# Shaping an antibody Fv against a sulfur carrier protein

This site asks a binder to cover small hydrophobic patches set among arginines, carboxylates and exposed backbone groups, all of which need partners once water is displaced. The target is the molybdopterin synthase sulfur carrier subunit from the Bacteroidota/Chlorobiota group. Every structure and outcome here is computed, so each is at best a plausible estimate and none is a measurement.

Target sequence: MKITLRLFSVARDLAGFREQTMEIPAGSRAANILEILQDRNPKFAEWQHAVRIAVNQEYVSNDHPLHDGDDVAVIPPVSGG

Starting Fv: VH: QVQLQQSGAELMNPGASVKISCKSTGYTSKFYEIEWVKQRPGHGLEWMGEILPIFELTNHNEKFKGKAIFTADASSNTAYMELSSLTSEDSAVYYCARHTFTKDGSEYYWGQGTLVTVSA VL: DVLMTQTPLSLPVSLGDQASISCRSSQTLDDDYGDDYLEWYLQKPGQSPKLLIYKASNRASGVPDRVSGSGSGTDFTLKISRVEAEDLGVYYCFQSLFSVSTFGGGTKLEIK

The predicted pose of the binder on its target:
């Protein structure tokens, strides 16, 4: 299935991309997005519990099922300014 | 069609603060960033930072951290930039810009600019 | 921050000439998915900037075929095949890959 993955702020620096449409296995969940990002840059593992995932403009849990055409956003941990 | 409308020109005294607004109209996704850009007379464009209004997530060019504060009111589709401790170096046109996700790729929509003049 | 270096700073031309503007970045803008996050803008006097090119080589809606972008990685070029009066103004390159976005210094396209 195809999703659109968007990265914001410092998440872009870690991932090395801003927005991509990508194929993922059917039955994937929000947590599987973090696994993809950790494979790209292991530093995402350090953020695993602080990064938030939004699907179709709403925050979701790690167990949230993904569907074809979902708009997925990776929201980095809030850090002091 | 997305449009960005900025508040009007401001004439300010040194040391004051000013708050500039940028209102979005048209149908929009909640996943949009509002970027702020400075242009001094006779100079180029300077990226100041951005806000993602739905999550109130801000990101600054380090040069403007402490000078500019970005806020938003998602219910009115309006982003704000507040400039503090104004000096003549802050006299510029300030643009807001917006990134839109479309089939045509990334597009920026620009406000008309807000002239801020700080008296000597 | 990613440094964006444009050359030349001023480009005097006659109408009908070809124009070429260079932009170099201090870091690669390639995201390994085949996209280079490099944009070109034109700002005419008294106007807001207008997007011409996104992702290095894609023309924005309404941009004529005589305007083209090319390059990848750290080296990018904007070309105008036959300059018309509507092409005059200041051109900026802009990178948007990283958390802090940066503009190039600008190139003024003007009549000789």
């Amino acid at each position: 299935m195809k999703i659109t993955l968007r990265l914001f702020s410092v998440a872009r620096d870690l991932a090395g991309f801003r927005e991509q449409t990508m194929e993922i296995p059917a039955g994937s969940r929000a947590a599987n997005i973090l696994e993809i990002l950790q494979d790209r840059n292991p530093k995402f593992a350090e953020w695993q519990h602080a990064v938030r995932i939004a699907v179709n403009q709403e925050y979701v849990s790690n167990d949230h099922p993904l569907h074809d055409g979902d708009d997925v956003a990776v929201i980095p941990p809030v850090s002091g300014g | 069609q997305v449009q960005l409308q900025q508040s009007g020109a401001e004439l300010m005294n040194p040391g004051a603060s000013v708050k500039i607004s940028c209102k979005s109209t048209g149908y929009t996704s909640k996943f949009y960033e509002i970027e702020w850009v400075k242009q001094r007379p006779g100079h180029g464009l300077e990226w100041m930072g951005e806000i993602l209004p739905i999550f109130e997530l801000t990101n600054h060019n380090e040069k403007f951290k402490g000078k500019a504060i970005f806020t938003a009111d998602a219910s009115s589709n309006t982003a704000y930039m507040e400039l503090s401790s104004l000096t003549s170096e802050d006299s510029a046109v300030y643009y807001c810009a917006r990134h839109t996700f479309t089939k045509d790729g990334s597009e920026y929509y620009w406000g008309q600019g807000t002239l801020v003049t700080v008296s000597a | 921050d990613v440094l964006m270096t444009q050359t030349p700073l001023s480009l005097p031309v006659s109408l009908g000439d070809q124009a070429s503007i260079s932009c170099r970045s201090s870091q690669t803008l390639d995201d390994d998915y085949g996209d280079d996050y490099l944009e070109w803008y034109l700002q005419k006097p008294g106007q807001s900037p207008k997007l011409l090119i996104y992702k290095a080589s894609n023309r924005a809606s309404g941009v004529p075929d005589r305007v083209s972008g090319s390059g990848s990685g750290t080296d990018f070029t904007l070309k105008i095949s036959r300059v018309e009066a509507e092409d005059l103004g200041v051109y900026y390159c802009f990178q948007s890959l990283f958390s802090v976005s940066t503009f190039g210094g600008g190139t003024k396209l003007e009549i000789k």

Numbering is sequential along each chain and follows no antibody scheme. Binder residues are marked VH or VL, and unmarked residues belong to the target.

## 1. VH T102G with VL Y33Q/S96N

Together, VH T102G and VL Y33Q/S96N outperform the starting design in silico and become the running best. In CDR-L1, VL Tyr33 lies against Phe17, Gln20 and Arg40 and hydrogen bonds to Arg40. The slimmer glutamine keeps the Gln20 contact and bonds to the backbone of Thr21, while VL Asp32 replaces VL Asp35 as a partner of Gln20.

VL Asn96 retains the backbone hydrogen bond to Arg18 and now also rests against it. VH Gly102 just grazes Glu19, where threonine has no steady contact. No single change can be given the credit.

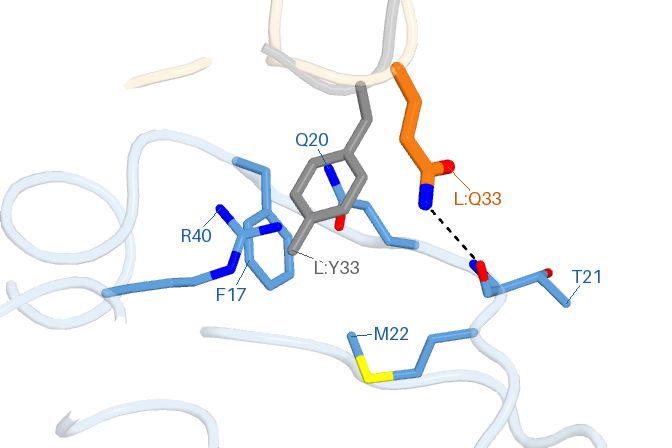
VL Y33Q, with the old side chain gray, the new one orange, and target residues Phe17, Gln20, Thr21, Met22 and Arg40 blue. Here and below, any dashes link polar atoms that lie close in one sampled model; some don't hold up in repeat predictions, and the text doesn't count them.

## 2. VH E33V with VL D30S

Predicted binding is improved by VH E33V with VL D30S, and both carry forward. Valine gives up the glutamate's salt bridges to Arg12 and Arg18 but stays against Phe8, and the backbones of VL Leu97 and VL Phe98 now hydrogen bond to Arg12. A nonpolar neighbour may suit Phe8 better, provided Arg12 finds other partners. VL position 30 has no steady contact either way, though its lost charge could also matter.

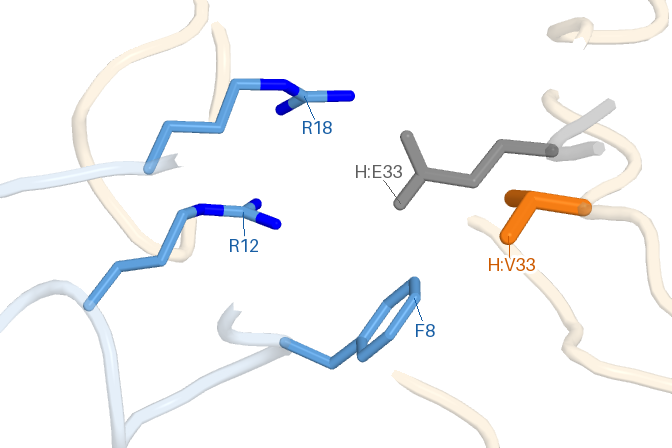
VH E33V beside Phe8, Arg12 and Arg18.

## 3. VH F55A

VH F55A alone ranks higher and joins the running best. The CDR-H2 phenylalanine covers Ala54, Tyr59 and Ile75, whereas alanine hydrogen bonds through its backbone to Arg52. VH Phe31 gains contact with Tyr59 and leaves Ala73. One reading is that removing one ring lets the other settle onto this hydrophobic patch.

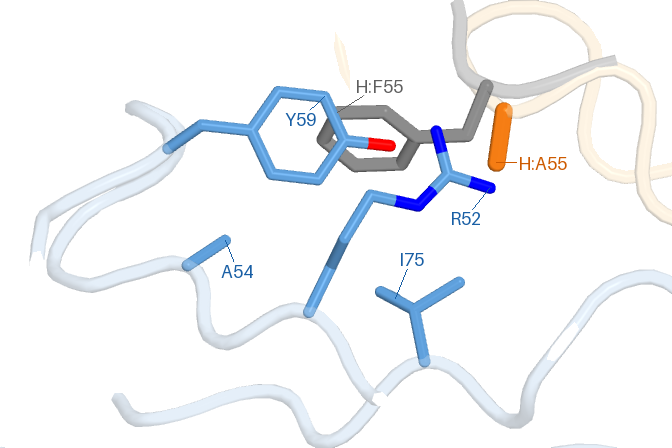
VH F55A with Arg52, Ala54, Tyr59 and Ile75.

## 4. VH S29N/G105E

VH S29N/G105E leaves predicted binding unchanged and is not kept. VH Asn29 touches Gln57 without the serine's hydrogen bond, and VH position 105 still finds no steady partner. The bond from VH Ala55 to Arg52 also disappears, which suggests it is dispensable.

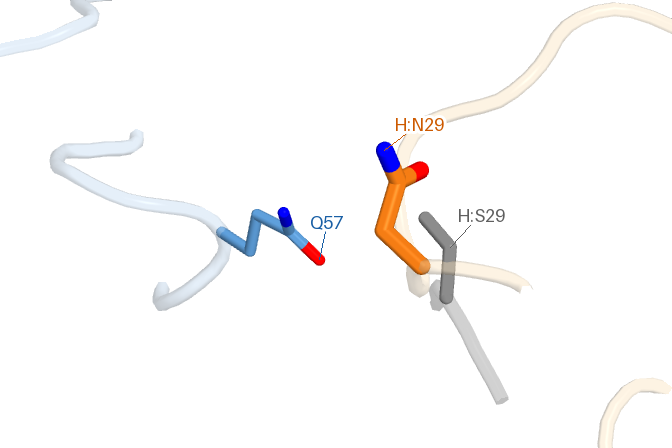
VH S29N next to Gln57.

## 5. VH E56D

With VH E56D the design ranks about level, so the running best stands. The glutamate makes no lasting contact and the shorter aspartate only brushes Val78, as fits a position at the rim of the interface.

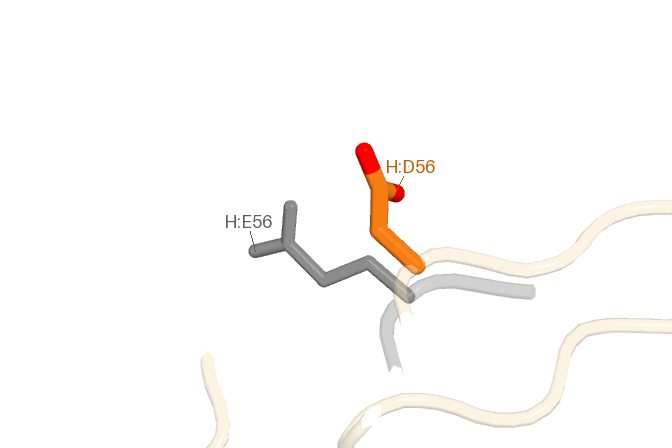
VH E56D, with no target residue close enough to be drawn.

## 6. VH G105E

On its own, VH G105E gives much the same predicted affinity and is dropped. Glycine has no steady contact, and glutamate only skims Arg6 and Glu19. An acid placed near an arginine does not necessarily form a salt bridge.

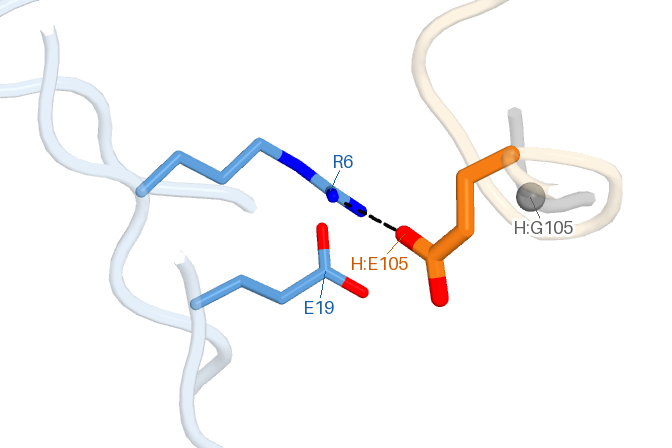
VH G105E near Arg6 and Glu19.

## 7. VH F101V

Predicted binding is unchanged by VH F101V, and phenylalanine stays. Valine sits against Arg6 and Phe8 as the ring does, and VH Leu57 picks up Ser9. This CDR-H3 contact apparently needs no aromatic side chain.

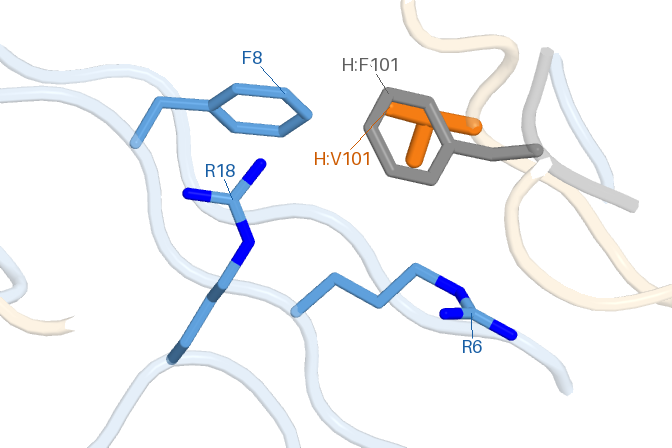
VH F101V with Arg6, Phe8 and Arg18.

## 8. VH S29Y/L57M/F101D

VH S29Y/L57M/F101D ranks alongside the running best and is not adopted. VH Tyr29 still touches Gln57 but hydrogen bonds to Arg6 and Asp71 instead. VH Met57 extends the leucine's Pro76 contact to Phe8 and Ser9. Meanwhile, VH Asp101 loses the ring's packing against Arg6 and Phe8, and both the salt bridge from VL Lys55 to Glu19 and the bond from VH Ala55 to Arg52 vanish. Gains and losses may cancel.

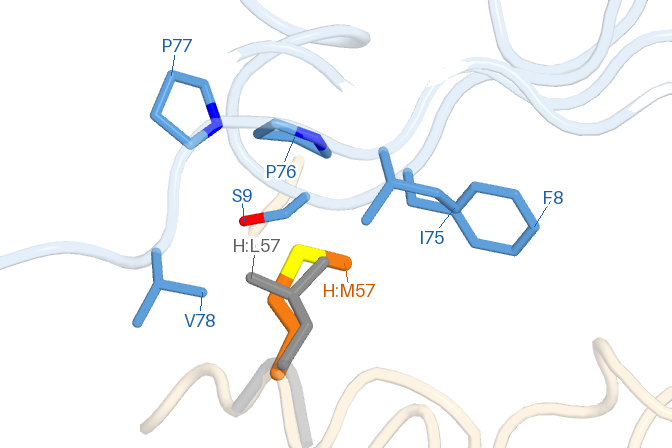
VH L57M among Phe8, Ser9, Ile75, Pro76, Pro77 and Val78.

## 9. VH S106N with VL F98Y

Pairing VH S106N with VL F98Y makes no clear difference in silico, and neither is retained. VH Asn106 loses the serine's faint contact with Glu19. VL Tyr98 bonds to Arg12 through its backbone just as phenylalanine does, an interaction that has no need of the added hydroxyl.

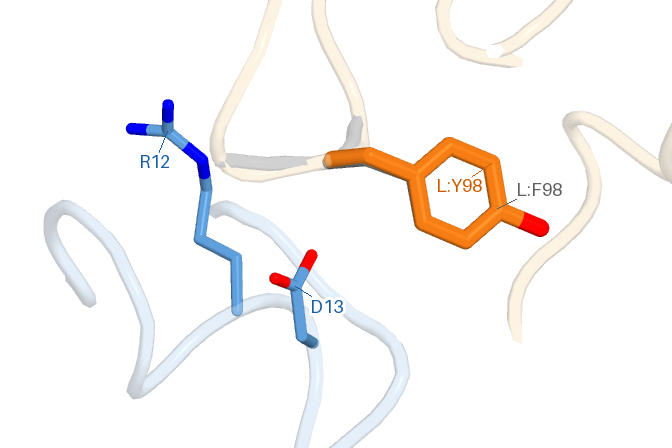
VL F98Y beside Arg12 and Asp13.

## 10. VH H99E/F101V with VL Q33N

Predicted affinity is lower for VH H99E/F101V with VL Q33N, so the running best holds. Where histidine only grazes Arg18, VH Glu99 forms salt bridges to Arg6 and Arg18. Yet the backbones of VL Leu97 and VL Phe98 release Arg12, VL Lys55 loses Glu19, and the shorter VL Asn33 misses the Thr21 backbone. VH F101V is neutral alone, which points to the other changes. The new salt bridges seem not to repay the interactions lost.

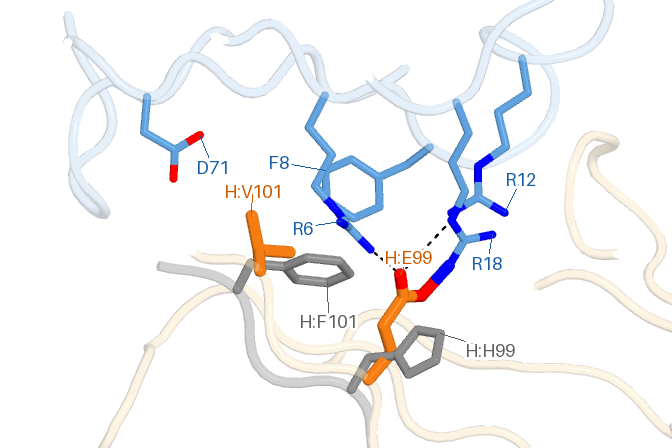
VH H99E/F101V with Arg6, Phe8, Arg12, Arg18 and Asp71.

## 11. VH K30H/F31H/E50L

VH K30H/F31H/E50L underperforms by a wide margin in silico and is discarded. The salt bridges from VH Lys30 to Glu58 and from VH Glu50 to Arg12 are gone. VH His31 bonds to the Gln57 backbone but abandons Ala54, Tyr59 and Ile75. VH Ser29 loses its bond to Gln57, and the CDR-L3 backbone lets go of Arg12. Stripping that arginine of partners is a plausible cause, although the changes are not separated.

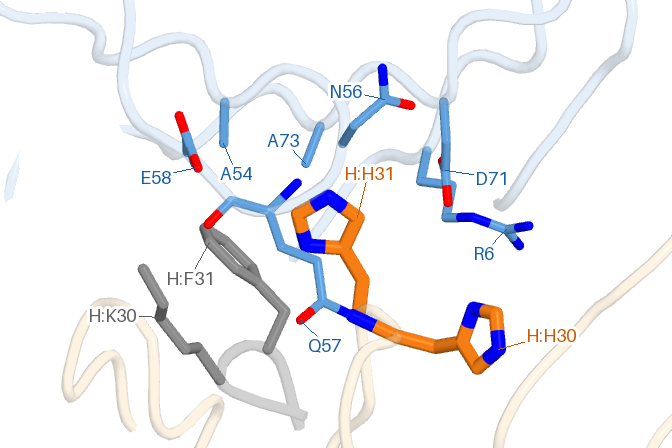
VH K30H/F31H with target residues including Ala54, Gln57 and Glu58.

## 12. VH S29G/S106R with VL L97T

Predicted binding is greatly reduced by VH S29G/S106R with VL L97T, and none carries forward. VL Leu97 lies against Phe17 and bonds to Arg12 through its backbone, while the smaller, polar threonine does neither. VH Gly29 lacks the hydroxyl that bonds to Gln57, and VH Arg106 finds no steady partner. VL Asp31 and VL Asp32 also lose their bonds to Gln20, and new backbone bonds to Gly16 and Gln57 do not compensate. The leucine may help seat both VL loops, but the VH changes could share the cost.

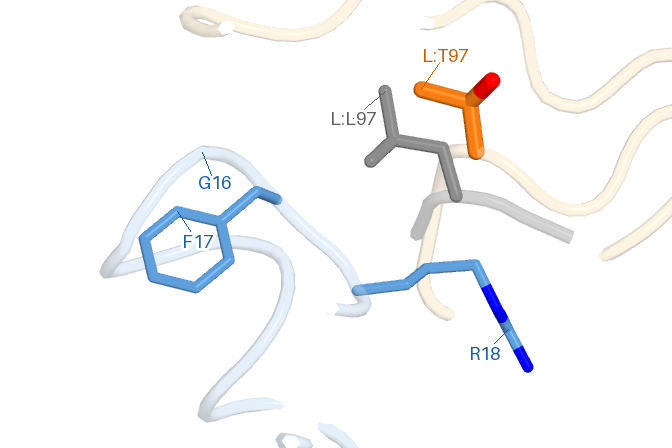
VL L97T near Gly16, Phe17 and Arg18.

## 13. VH F31M/H99Y with VL F98Y

The design with VH F31M/H99Y and VL F98Y ranks about the same as the running best and is set aside. VH Met31 keeps Gln57 but leaves Ala54, Tyr59 and Ile75. VH Tyr99 exchanges a faint Arg18 contact for a hydrogen bond to Glu19, and VL Tyr98 only brushes Arg12 and Asp13. The backbone bond at VL position 98 thus appears expendable here.

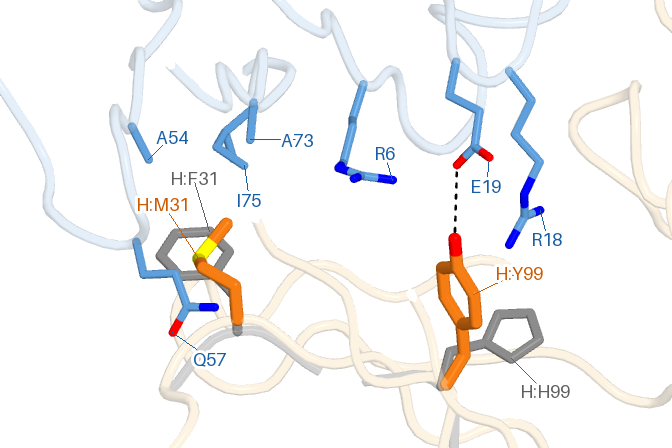
VH F31M/H99Y with target residues including Arg18, Glu19, Ala54, Gln57 and Ile75.

## 14. VH K30T

VH K30T has no evident effect on predicted affinity, and lysine remains. Threonine loses the Glu58 salt bridge and makes no steady contact of its own. That bridge seems worth little, so its loss probably does not explain design 11.

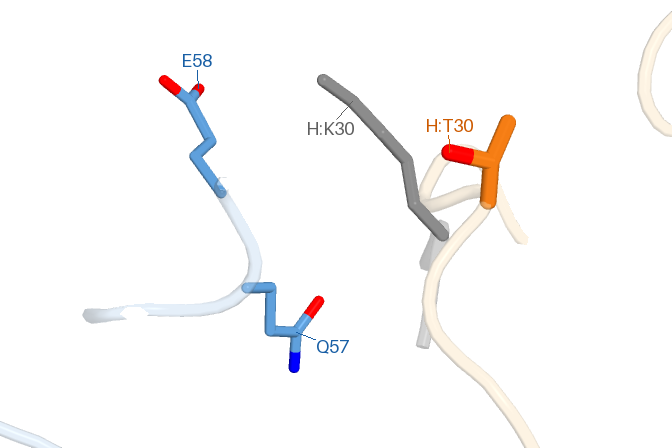
VH K30T beside Gln57 and Glu58.

## 15. VH F31M/E56D with VL F98Y

VH F31M/E56D with VL F98Y roughly matches the running best in silico without replacing it. VH Met31 again leaves the hydrophobic patch, this time adding a backbone hydrogen bond to Gln57. VH Asp56 has no steady contact, and VL Tyr98 preserves the bond to Arg12. The ring at VH position 31 looks replaceable.

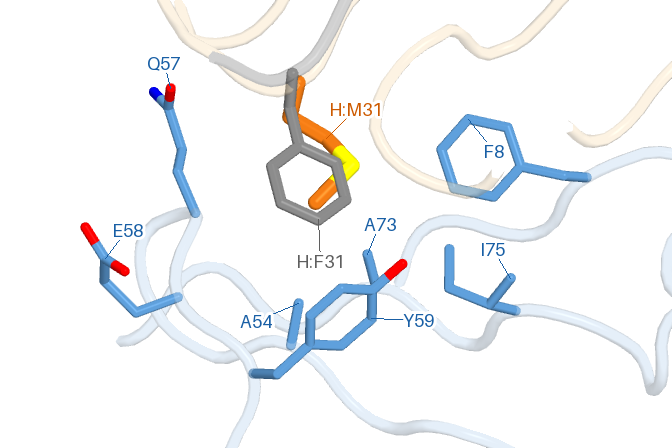
VH F31M with target residues including Ala54, Gln57, Tyr59 and Ile75.

## 16. VL N96P

After VL N96P, predicted binding is unchanged, and asparagine is retained. Proline keeps both the packing and the backbone hydrogen bond with Arg18. Because proline has no amide hydrogen, that bond presumably uses its carbonyl. VH Phe101 gains contact with Arg18, and VH Ala55 loses its bond to Arg52.

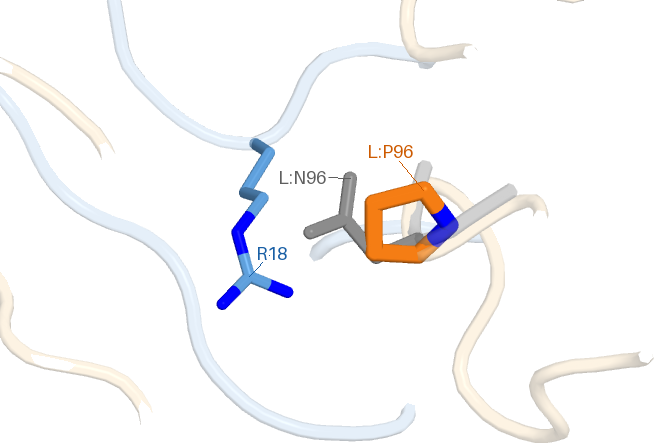
VL N96P next to Arg18.

## 17. VH F31L/F101W/S106V

VH F31L/F101W/S106V ranks neither clearly higher nor lower and is not kept. VH Leu31 holds only Gln57, VH Trp101 covers Arg6 and Phe8 as phenylalanine does, and VH Val106 loses the slight touch on Glu19. Extra bulk at VH position 101 brings no apparent benefit in this combination.

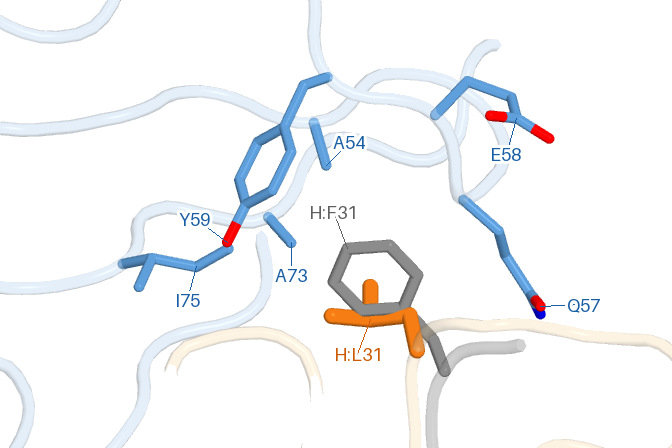
VH F31L with target residues including Ala54, Gln57, Tyr59 and Ile75.

## 18. VL S99N

VL S99N lowers predicted affinity, so serine stays. Serine hydrogen bonds to Asp13 through both hydroxyl and backbone. Asparagine keeps the backbone bond and gains bonds to Ser9 and the Val10 backbone, but the side-chain bond to Asp13 is lost, as is the bond from VL Leu97 to Arg12. The small hydroxyl probably fits the carboxylate, whereas the larger amide may shift the loop.

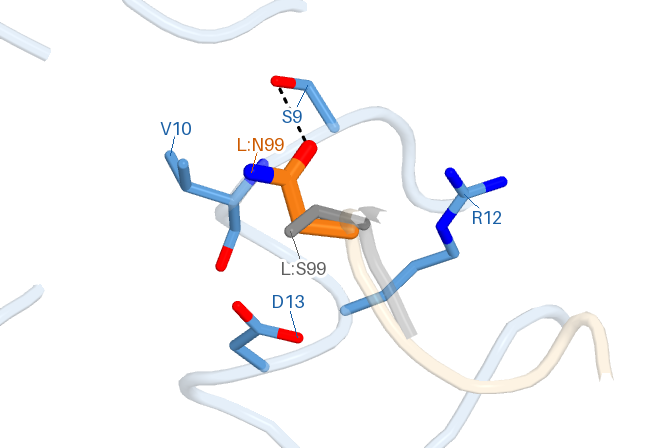
VL S99N with Ser9, Val10, Arg12 and Asp13.

## What the predictions favor

The overall best is design 3, which carries VH E33V/F55A/T102G and VL D30S/Y33Q/S96N. It ranks far higher than the start, and its interface is predicted with confidence.

Final Fv: VH: QVQLQQSGAELMNPGASVKISCKSTGYTSKFYVIEWVKQRPGHGLEWMGEILPIAELTNHNEKFKGKAIFTADASSNTAYMELSSLTSEDSAVYYCARHTFGKDGSEYYWGQGTLVTVSA VL: DVLMTQTPLSLPVSLGDQASISCRSSQTLSDDQGDDYLEWYLQKPGQSPKLLIYKASNRASGVPDRVSGSGSGTDFTLKISRVEAEDLGVYYCFQNLFSVSTFGGGTKLEIK

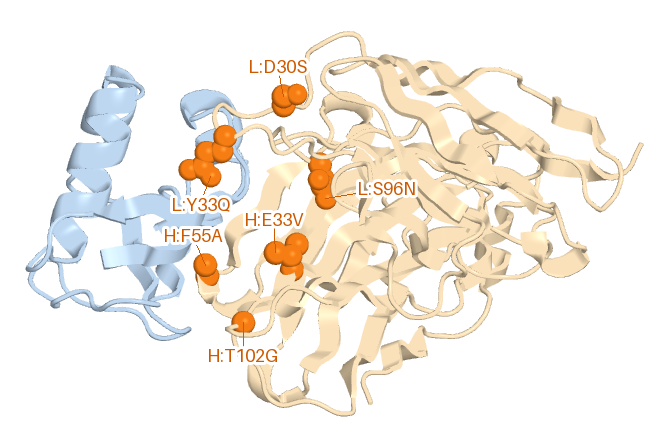
The whole final complex, with the target pale blue, the binder pale orange and side chains that differ from the start as orange spheres.

Above all, the predictions favor a binder that satisfies Arg12 and Asp13. That means an acid at VH 50, a small hydroxyl at VL 99, and a hydrophobic side chain at VL 97 that meets Phe17 while its backbone holds Arg12. Every design that ranks lower loses this backbone bond, although of these positions only VL 99 is tested alone.

Around that core, the favored design has a compact nonpolar residue at VH 33 against Phe8, and a small side chain at VH 55, where alanine outranks phenylalanine. Glutamine at VL 33 reaches the Thr21 backbone, and aspartates at VL 31 and VL 32, never varied, hold Gln20. There is latitude elsewhere: VH 31 accepts methionine or leucine, VH 101 accepts valine or tryptophan, and VL 96 and VL 98 tolerate the substitutions tried, perhaps because they bond through the backbone.

The changes to avoid are those that pull CDR-L3 away from Arg12 or remove its acidic partner. Nor do the predictions reward salt bridges for their own sake: a design that removes them at VH 33 ranks higher, one that adds them at VH 99 ranks lower, and losing the bridge at VH 30 makes no clear difference.